The chemical problem at this site on the UPF0235 protein THC_0056, from Thermodesulfobacteriota, is to cover nonpolar side chains and an exposed strand edge while also accommodating the arginines and acidic residues around them. The binder is an antibody Fv, with heavy and light chains each numbered sequentially as shown. The structures and effects described here are all model predictions, and none has been checked by experiment.

Target sequence: MLLKVKVKPSSGRDEILVFKEPDYMEISLRAKPENNEANLALCKFLARVFEKSVDAIKIIQGKTSKRKVLSIEGLTEAELKERFSR

Starting Fv sequence: VH: QVQLQESGAELMKPGASVKLSCKTSGYIFTVYYMEWLKQRPGHGLEWVGEIDAYNGYTKYNEKFKGRATFTADTSSNMAYMQLSSLTTEDSAIYYCARRVLYGLLPFDYWGQGTSVTVSS VL: DIVMTQSPSSLSVSAGEKVTLSCKSSQSLYNSGNKKNRLAWYQQKPGQAPKLLIYGASRRQSGVPDRFTGSGSGTDFTLTISSVQAEDLAVYYCQNYYSSSYTFGAGTKLELK

Co-folded model of the target and the binder:
């Protein structure tokens, strides 16, 4: 599926701050924005959260922007709602 | 069934160090923060700090910084808190509790607590 | 740090009575992104760990009886027990989980007359 993400880098925690149905998240990361480190950290974080390999997570839009679109293999909107709409 | 099983009571002398453990089961250890809390009669509940169980990053309450150390072992689903330079002020019940990486939920499951008594 | 103030410090009631516990925060706990308040209520029975009752100011945790109701927004929050039962005798804590450093109220002790 496609997941829309707004990234807040250089934060005190790696954390999902906001989920808006069906496909939007705001995510804080400890990683700094300046070295592509935030992009790698984002993919690793989401792979961990969704229990997928990092290869299943691809940034398809906004690689240099806070606002990104990710392709996530094997994830569904129903799974997001079940886990994150509480 | 989510369970957090804490180590047994500790009797300690001032100046010593203690290491408390929290064994987890019934959930994916690496997708939660482990929180540590202190409860003393008359002082209520205090947050000691947290560890990201996946990458080992820690955050400490300033009151405990430099004396508290958190670790996690993903192979055994164990979290640990070490508290050094003990004083009688450290006599308390210490809890482990989990918090999801999703900031809309607080501490949903707690260990039973470990009593630490520091006396000369 | 966000200061959490609970009142009363203790309350003595008869079984079947309605009780209301107050919790006030020094700053707003409302998150406009989620449209939810980051406020929790815990119950701690003697000799036991705290148990989560209410999250998001008003949402009951799974397994919590309907007689427990959380309400309020911003800085003023209330826990209501509509008909107190003997098993509800405990200390009740409110907690902010808005800031990066979590803080608790001092607790309200609920006792039988």

At the start, heavy CDR-H3 hydrogen-bonds to the backbone of target Ile16 and rests against target Phe45 and Phe84. Heavy Glu50 and Asp52 form salt bridges with target Arg13 and Arg48, respectively. Each variant is built on, and compared with, the parent sequence, meaning the best design up to that point.

Heavy p.Leu101Phe alters a CDR-H3 residue that lies against target Phe45 and shares a backbone hydrogen bond with target Ile16. The predicted binding verdict is strongly favorable, and the variant becomes the parent sequence. Phe101 contacts target Phe45, Arg48 and Val49, while heavy Tyr102 takes over the backbone bond and heavy Leu104 settles against target Ile16. Heavy Ile28 and Tyr33 lose their contacts. A broad, nonpolar ring probably covers this helical surface more fully than leucine does.

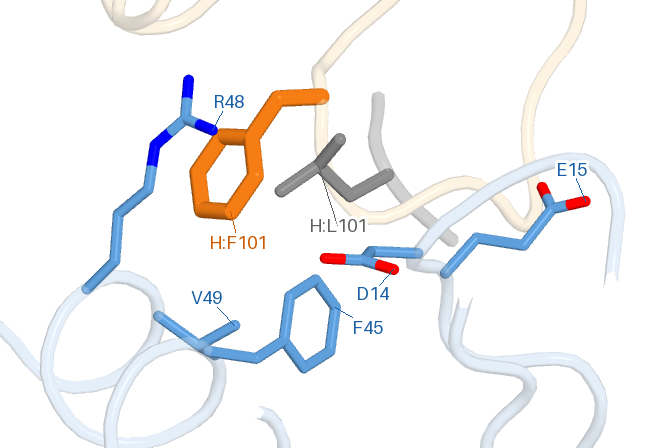
Heavy p.Leu101Phe is shown with target Phe45, Arg48 and Val49, the old side chain in gray, the new one in orange and target residues in blue. The close-ups each come from a single predicted structure, whose polar contacts are dashed; the text follows the consensus of the predictions, so the two can differ.

The next variant combines heavy p.Thr30Asp, heavy p.Tyr102Ile and light p.Asn34Leu. Thr30 hydrogen-bonds through its backbone to target Arg48, Tyr102 lies on target Ile16 and Phe84, and Asn34 touches target Val18. Set against the parent sequence, its predicted binding is far inferior. No reliable pose emerges, so new contacts cannot be described. Loss of the tyrosine ring from a nonpolar patch is a plausible cause, but the substitutions cannot be separated.

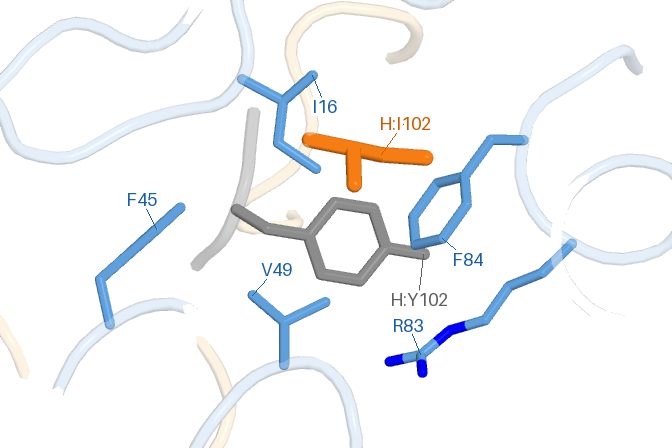
Heavy p.Tyr102Ile is overlaid on the parent pose beside target Ile16, Phe45, Val49 and Phe84.

Heavy p.Leu104Phe comes with light p.Tyr55Ile and p.Ser100His. Leu104 rests on target Ile16, framework residue Tyr55 grazes target Arg86, and the Ser100 backbone bonds to target Arg13. This variant is expected to bind much worse. Phe104 now lies against target Glu15, and Ile55 remains marginal. His100 hydrogen-bonds to target Arg13 and Glu15, but heavy Lys59 and light Tyr102 lose contact with that arginine. The new polar bonds may not repay the disturbed packing.

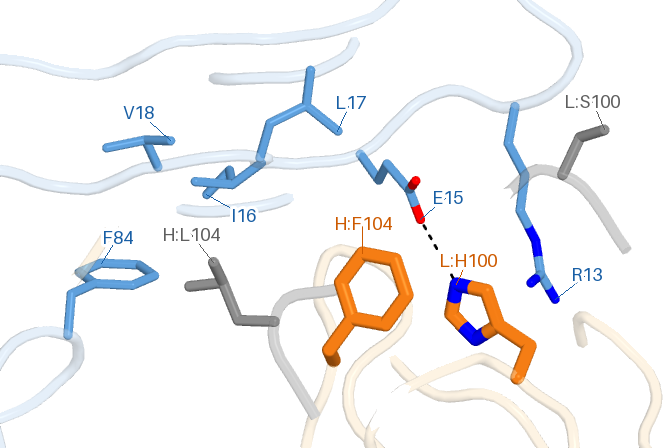
Heavy p.Leu104Phe and light p.Ser100His are shown with target Arg13, Glu15 and Ile16.

Heavy p.Leu105Tyr changes a CDR-H3 residue with no consistent target contact. After this substitution, the binder is predicted to bind far more loosely. The pose shifts, and Tyr105 only brushes target Ile16. Despite gains by heavy Tyr102 and light Asn34, heavy Tyr57, Lys59 and Leu104 lose their hold on target Arg30, Arg13 and Ile16, respectively. In this pose, the larger ring seems to offer little in return for the displacement.

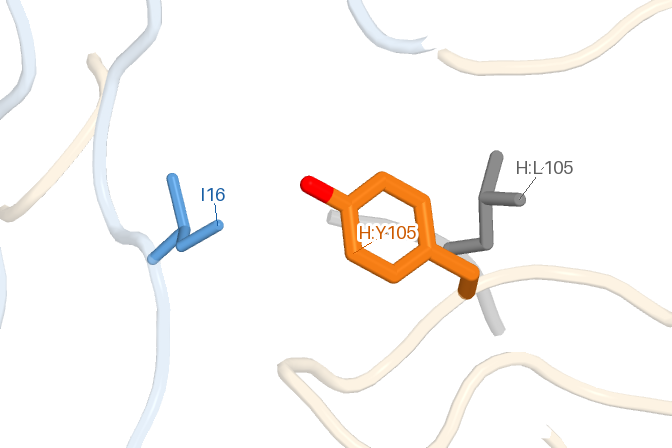
Heavy p.Leu105Tyr is shown near target Ile16.

Heavy p.Leu105Tyr is then paired with heavy p.Asn55Asp, at a CDR-H2 position that makes only glancing contact with target Arg48. For this pair, the computed verdict on binding is favorable, and both substitutions enter the parent sequence. Asp55 forms a salt bridge with target Arg30. Tyr105 now hydrogen-bonds to the backbone of target Arg83 and lies against target Arg86. The added charge pair may steady a pose in which the tyrosine is useful. Aspartate is not tested alone, so its own contribution remains uncertain.

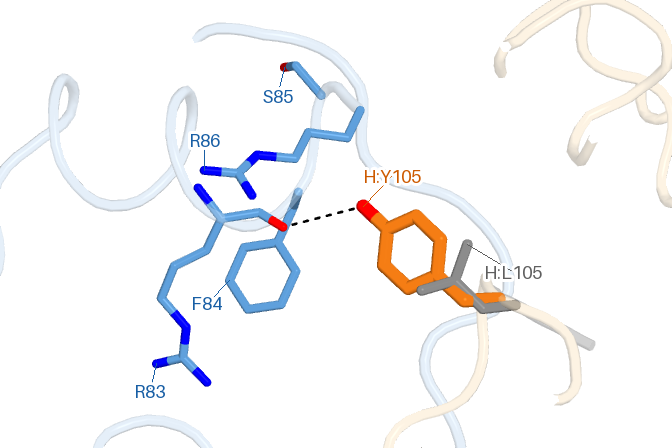
Heavy p.Leu105Tyr is shown with target Arg83, Phe84, Ser85 and Arg86.

Light p.Arg59Thr shortens a CDR-L2 side chain that just reaches target Ser85 and Arg86. Compared with the parent sequence, modelled binding is markedly inferior. Thr59 makes no lasting contact with the target. The arginine's reach or charge may matter, but such faint contacts do not explain so large an effect.

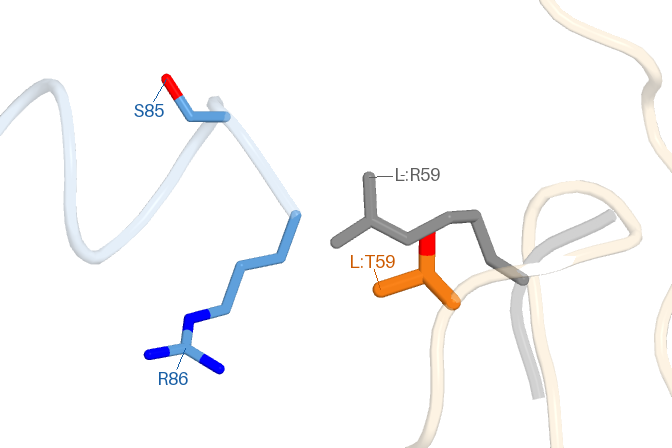
Light p.Arg59Thr is shown near target Ser85 and Arg86.

Heavy p.Thr30Asp, p.Tyr54Glu and p.Lys59Thr are introduced together. Thr30 and Tyr54 engage target Arg48, by a backbone hydrogen bond and by packing, while Lys59 lies against target Arg13. The prediction is that this variant binds much worse, and it yields no dependable pose. Carboxylates might seem suited to an arginine, but heavy Asp52 already pairs with this one. Crowded negative charge and lost packing are both possible explanations.

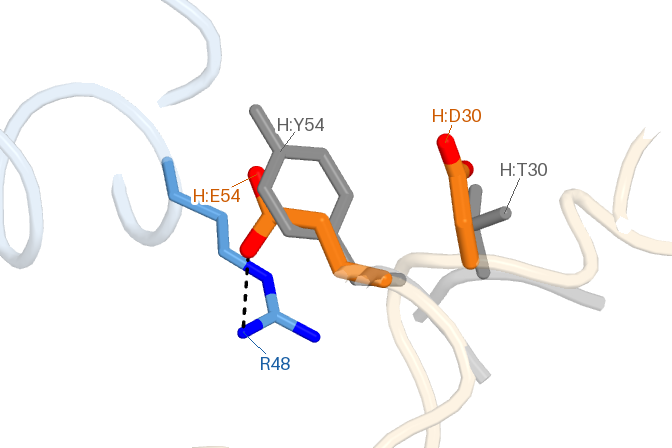
Heavy p.Tyr54Glu and p.Thr30Asp are shown with target Arg48.

Another variant carries heavy p.Asp52Trp, p.Phe101Ile and p.Tyr105Asp. These replace the salt-bridge partner of target Arg48, the ring on target Phe45, Arg48 and Val49, and the ring beside target Arg83 and Arg86. With these changes, the binder is expected to hold far more loosely. The complex cannot be placed with confidence. Removing a charge pair and aromatic packing together probably costs too much, although no single substitution can be blamed.

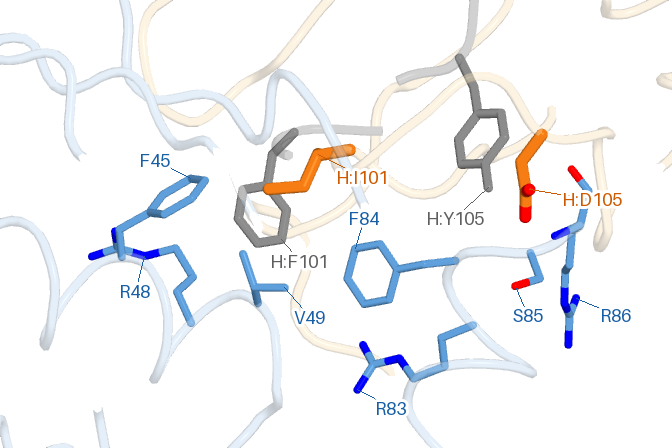
Heavy p.Phe101Ile and p.Tyr105Asp are shown with target Phe45, Arg48, Val49, Arg83 and Arg86.

Heavy p.Ile28Thr is combined with light p.Tyr55Ala and p.Ser99Tyr. In the parent sequence, Ile28 has no regular contact, Tyr55 rests on target Arg86, and Ser99 in CDR-L3 skims target Arg13. The predicted verdict on binding is favorable, and all three substitutions are carried forward. Neither Thr28 nor Ala55 keeps up a target contact, whereas Tyr99 lies against target Leu17 and heavy Tyr102 gains contact with target Val49. Added nonpolar coverage is a reasonable explanation, but the gain belongs to the combination.

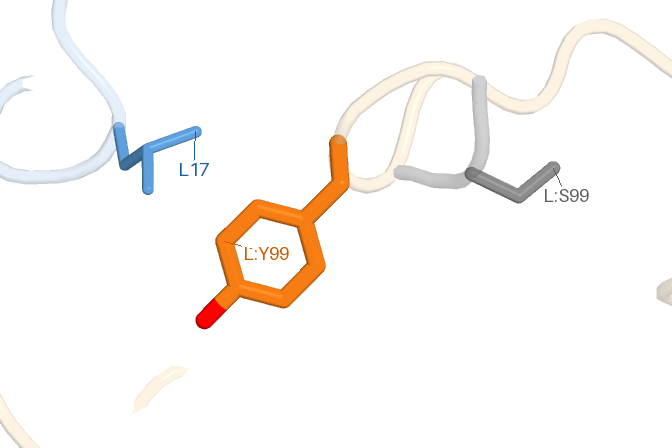
Light p.Ser99Tyr is shown with target Leu17, with the earlier binder overlaid on the new pose.

Heavy p.Gly103His adds a side chain where CDR-H3 passes target Glu15 and Ile16 with minimal contact. Against the parent sequence, computed binding is far inferior. His103 is similarly marginal, and the pose moves. Light Arg38 gains a salt bridge to target Glu15, but those from heavy Glu50 and Asp55 to target Arg13 and Arg30 are lost. The loop probably depends on glycine's small size or backbone freedom.

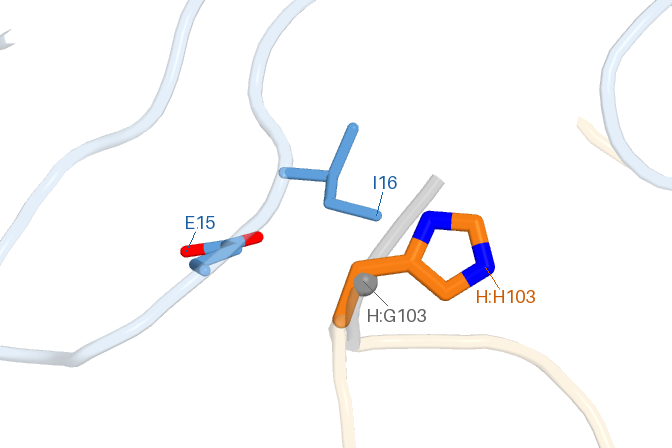
Heavy p.Gly103His is shown with target Glu15 and Ile16.

Heavy p.Tyr54Met and p.Leu104Ile accompany light p.Tyr102Asn. The original residues lie, in that order, on target Arg48, on target Ile16 and Phe84, and on target Arg13. The variant is predicted to bind considerably worse. Met54 and Ile104 keep the same partners, but Asn102 scarcely reaches target Arg13, and heavy Lys59 loses it. Poorer coverage of this arginine may contribute, as may subtler changes of fit at the other positions.

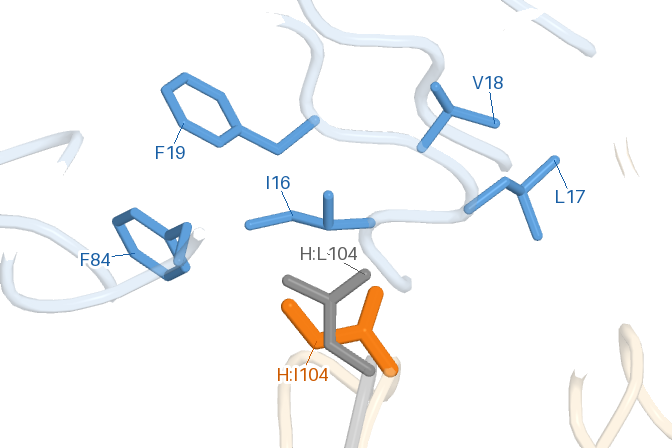
Heavy p.Leu104Ile is shown with target Ile16, Val18 and Phe84.

Heavy p.Phe101Leu and p.Tyr105Leu restore the starting residues and are joined by light p.Arg59Thr. Phe101 covers target Phe45, Arg48 and Val49, Tyr105 engages target Arg83, Phe84 and Arg86, and Arg59 now rests on target Arg86. After these substitutions, modelled binding is much looser. Leu101 reaches the same helical residues and reclaims the backbone bond to target Ile16 from heavy Tyr102. Leu105 disengages, and Thr59 hardly touches the target. Thinner coverage of the target's C-terminal end may account for part of the decline.

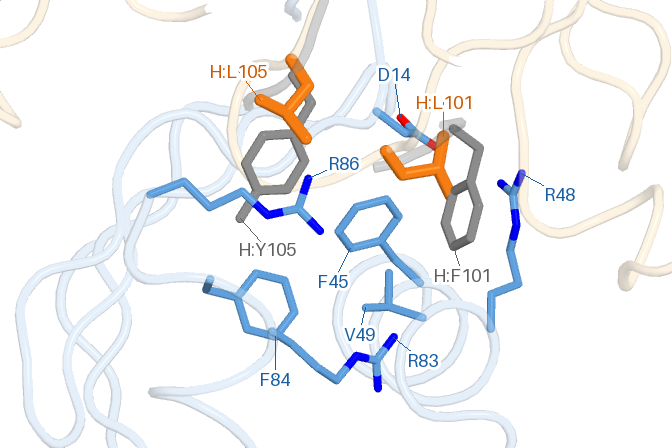
Heavy p.Phe101Leu and p.Tyr105Leu are shown with target Phe45, Arg48, Val49, Arg83, Phe84 and Arg86.

Heavy p.Phe101Tyr and p.Tyr102Val are tested with light p.Tyr102Gln. The adjacent heavy-chain rings together cover target Ile16, Phe45, Arg48, Val49 and Phe84, and the light-chain ring lies on target Arg13. Here the predicted binding verdict is strongly unfavorable, with no trustworthy pose. As in the earlier variant with isoleucine, a smaller branched residue at heavy position 102 may leave the nonpolar patch underfilled, although neither case isolates that change.

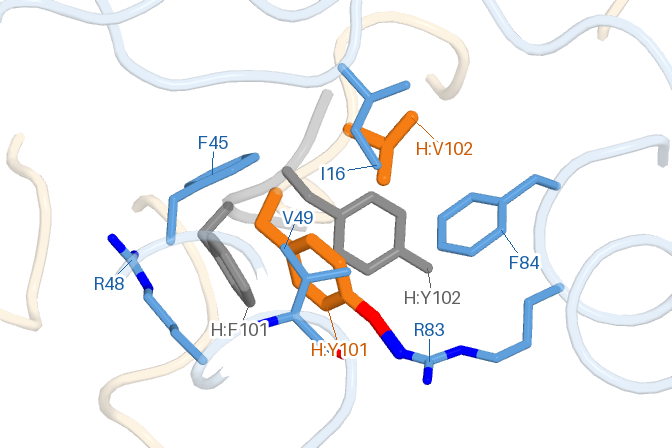
Heavy p.Phe101Tyr and p.Tyr102Val are shown with target Ile16, Phe45, Val49 and Phe84.

Heavy p.Asp55Gln and light p.Arg38Tyr replace residues that respectively form a salt bridge with target Arg30 and a hydrogen bond to the backbone of target Leu17. Relative to the parent sequence, predicted binding is greatly inferior. Gln55 merely grazes target Arg48, Tyr38 has no stable contact, and heavy Tyr57, Lys59 and Leu104 each lose an interaction. Neutral glutamine cannot form the salt bridge, and tyrosine apparently cannot supply the backbone bond, so either loss could matter.

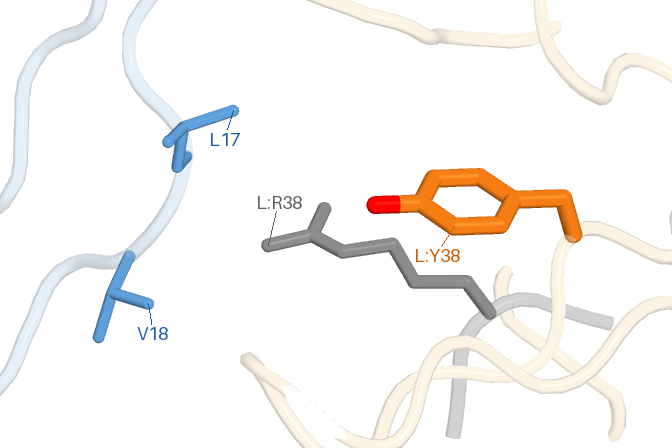
Light p.Arg38Tyr is shown with target Leu17 and Val18.

Heavy p.Phe101Tyr alone adds a hydroxyl to the ring lying on target Phe45, Arg48 and Val49. This variant is expected to bind far worse. Tyr101 retains these partners, but heavy Leu104 loses target Phe84, and contacts from heavy Lys59 and light Ser100 to target Arg13 lapse. The hydroxyl may be costly to bury, or may nudge the loop out of place.

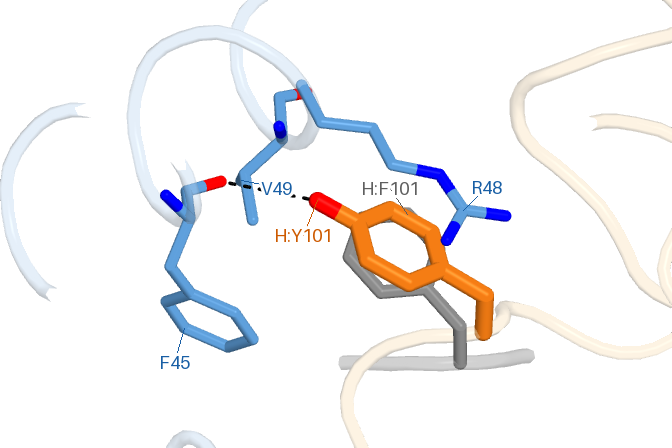
Heavy p.Phe101Tyr is shown with target Phe45, Arg48 and Val49.

The best design overall carries heavy p.Ile28Thr, p.Asn55Asp, p.Leu101Phe and p.Leu105Tyr, with light p.Tyr55Ala and p.Ser99Tyr. It is predicted to bind far better than the starting Fv, and its interface is modelled with confidence.

Final Fv sequence: VH: QVQLQESGAELMKPGASVKLSCKTSGYTFTVYYMEWLKQRPGHGLEWVGEIDAYDGYTKYNEKFKGRATFTADTSSNMAYMQLSSLTTEDSAIYYCARRVFYGLYPFDYWGQGTSVTVSS VL: DIVMTQSPSSLSVSAGEKVTLSCKSSQSLYNSGNKKNRLAWYQQKPGQAPKLLIAGASRRQSGVPDRFTGSGSGTDFTLTISSVQAEDLAVYYCQNYYYSSYTFGAGTKLELK

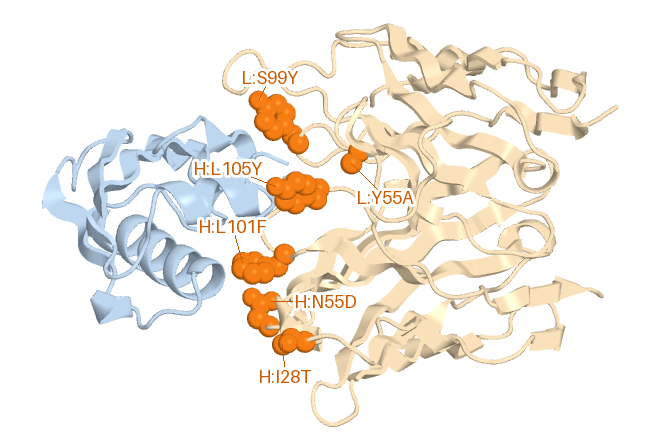
The whole final complex is shown with the target in pale blue, the binder in pale orange and side chains that differ from the start as orange spheres.

For this target, the predictions favor a CDR-H3 that covers target Ile16, Phe45, Val49 and Phe84 and bonds to the strand backbone. Single substitutions support phenylalanine over leucine or tyrosine at heavy 101, and glycine over histidine at heavy 103. Combined variants suggest retaining heavy Tyr102 and Leu104. Heavy Tyr105 reaches the target's C-terminal end, but is favored only in the company of heavy Asp55.

Around this core, the predictions favor an acidic partner for each of target Arg13, Arg48 and Arg30, supplied by heavy Glu50, Asp52 and Asp55, with light Tyr102, heavy Tyr54 and heavy Tyr57 lying against those same arginines. Light Tyr99 and Arg38 engage target Leu17, and a single substitution supports keeping light Arg59 near target Arg86. The changes to avoid are a hydroxyl on the heavy 101 ring, bulk at heavy 103 and shortening of light Arg59, and, less certainly, removal of interface rings or extra acids around target Arg48.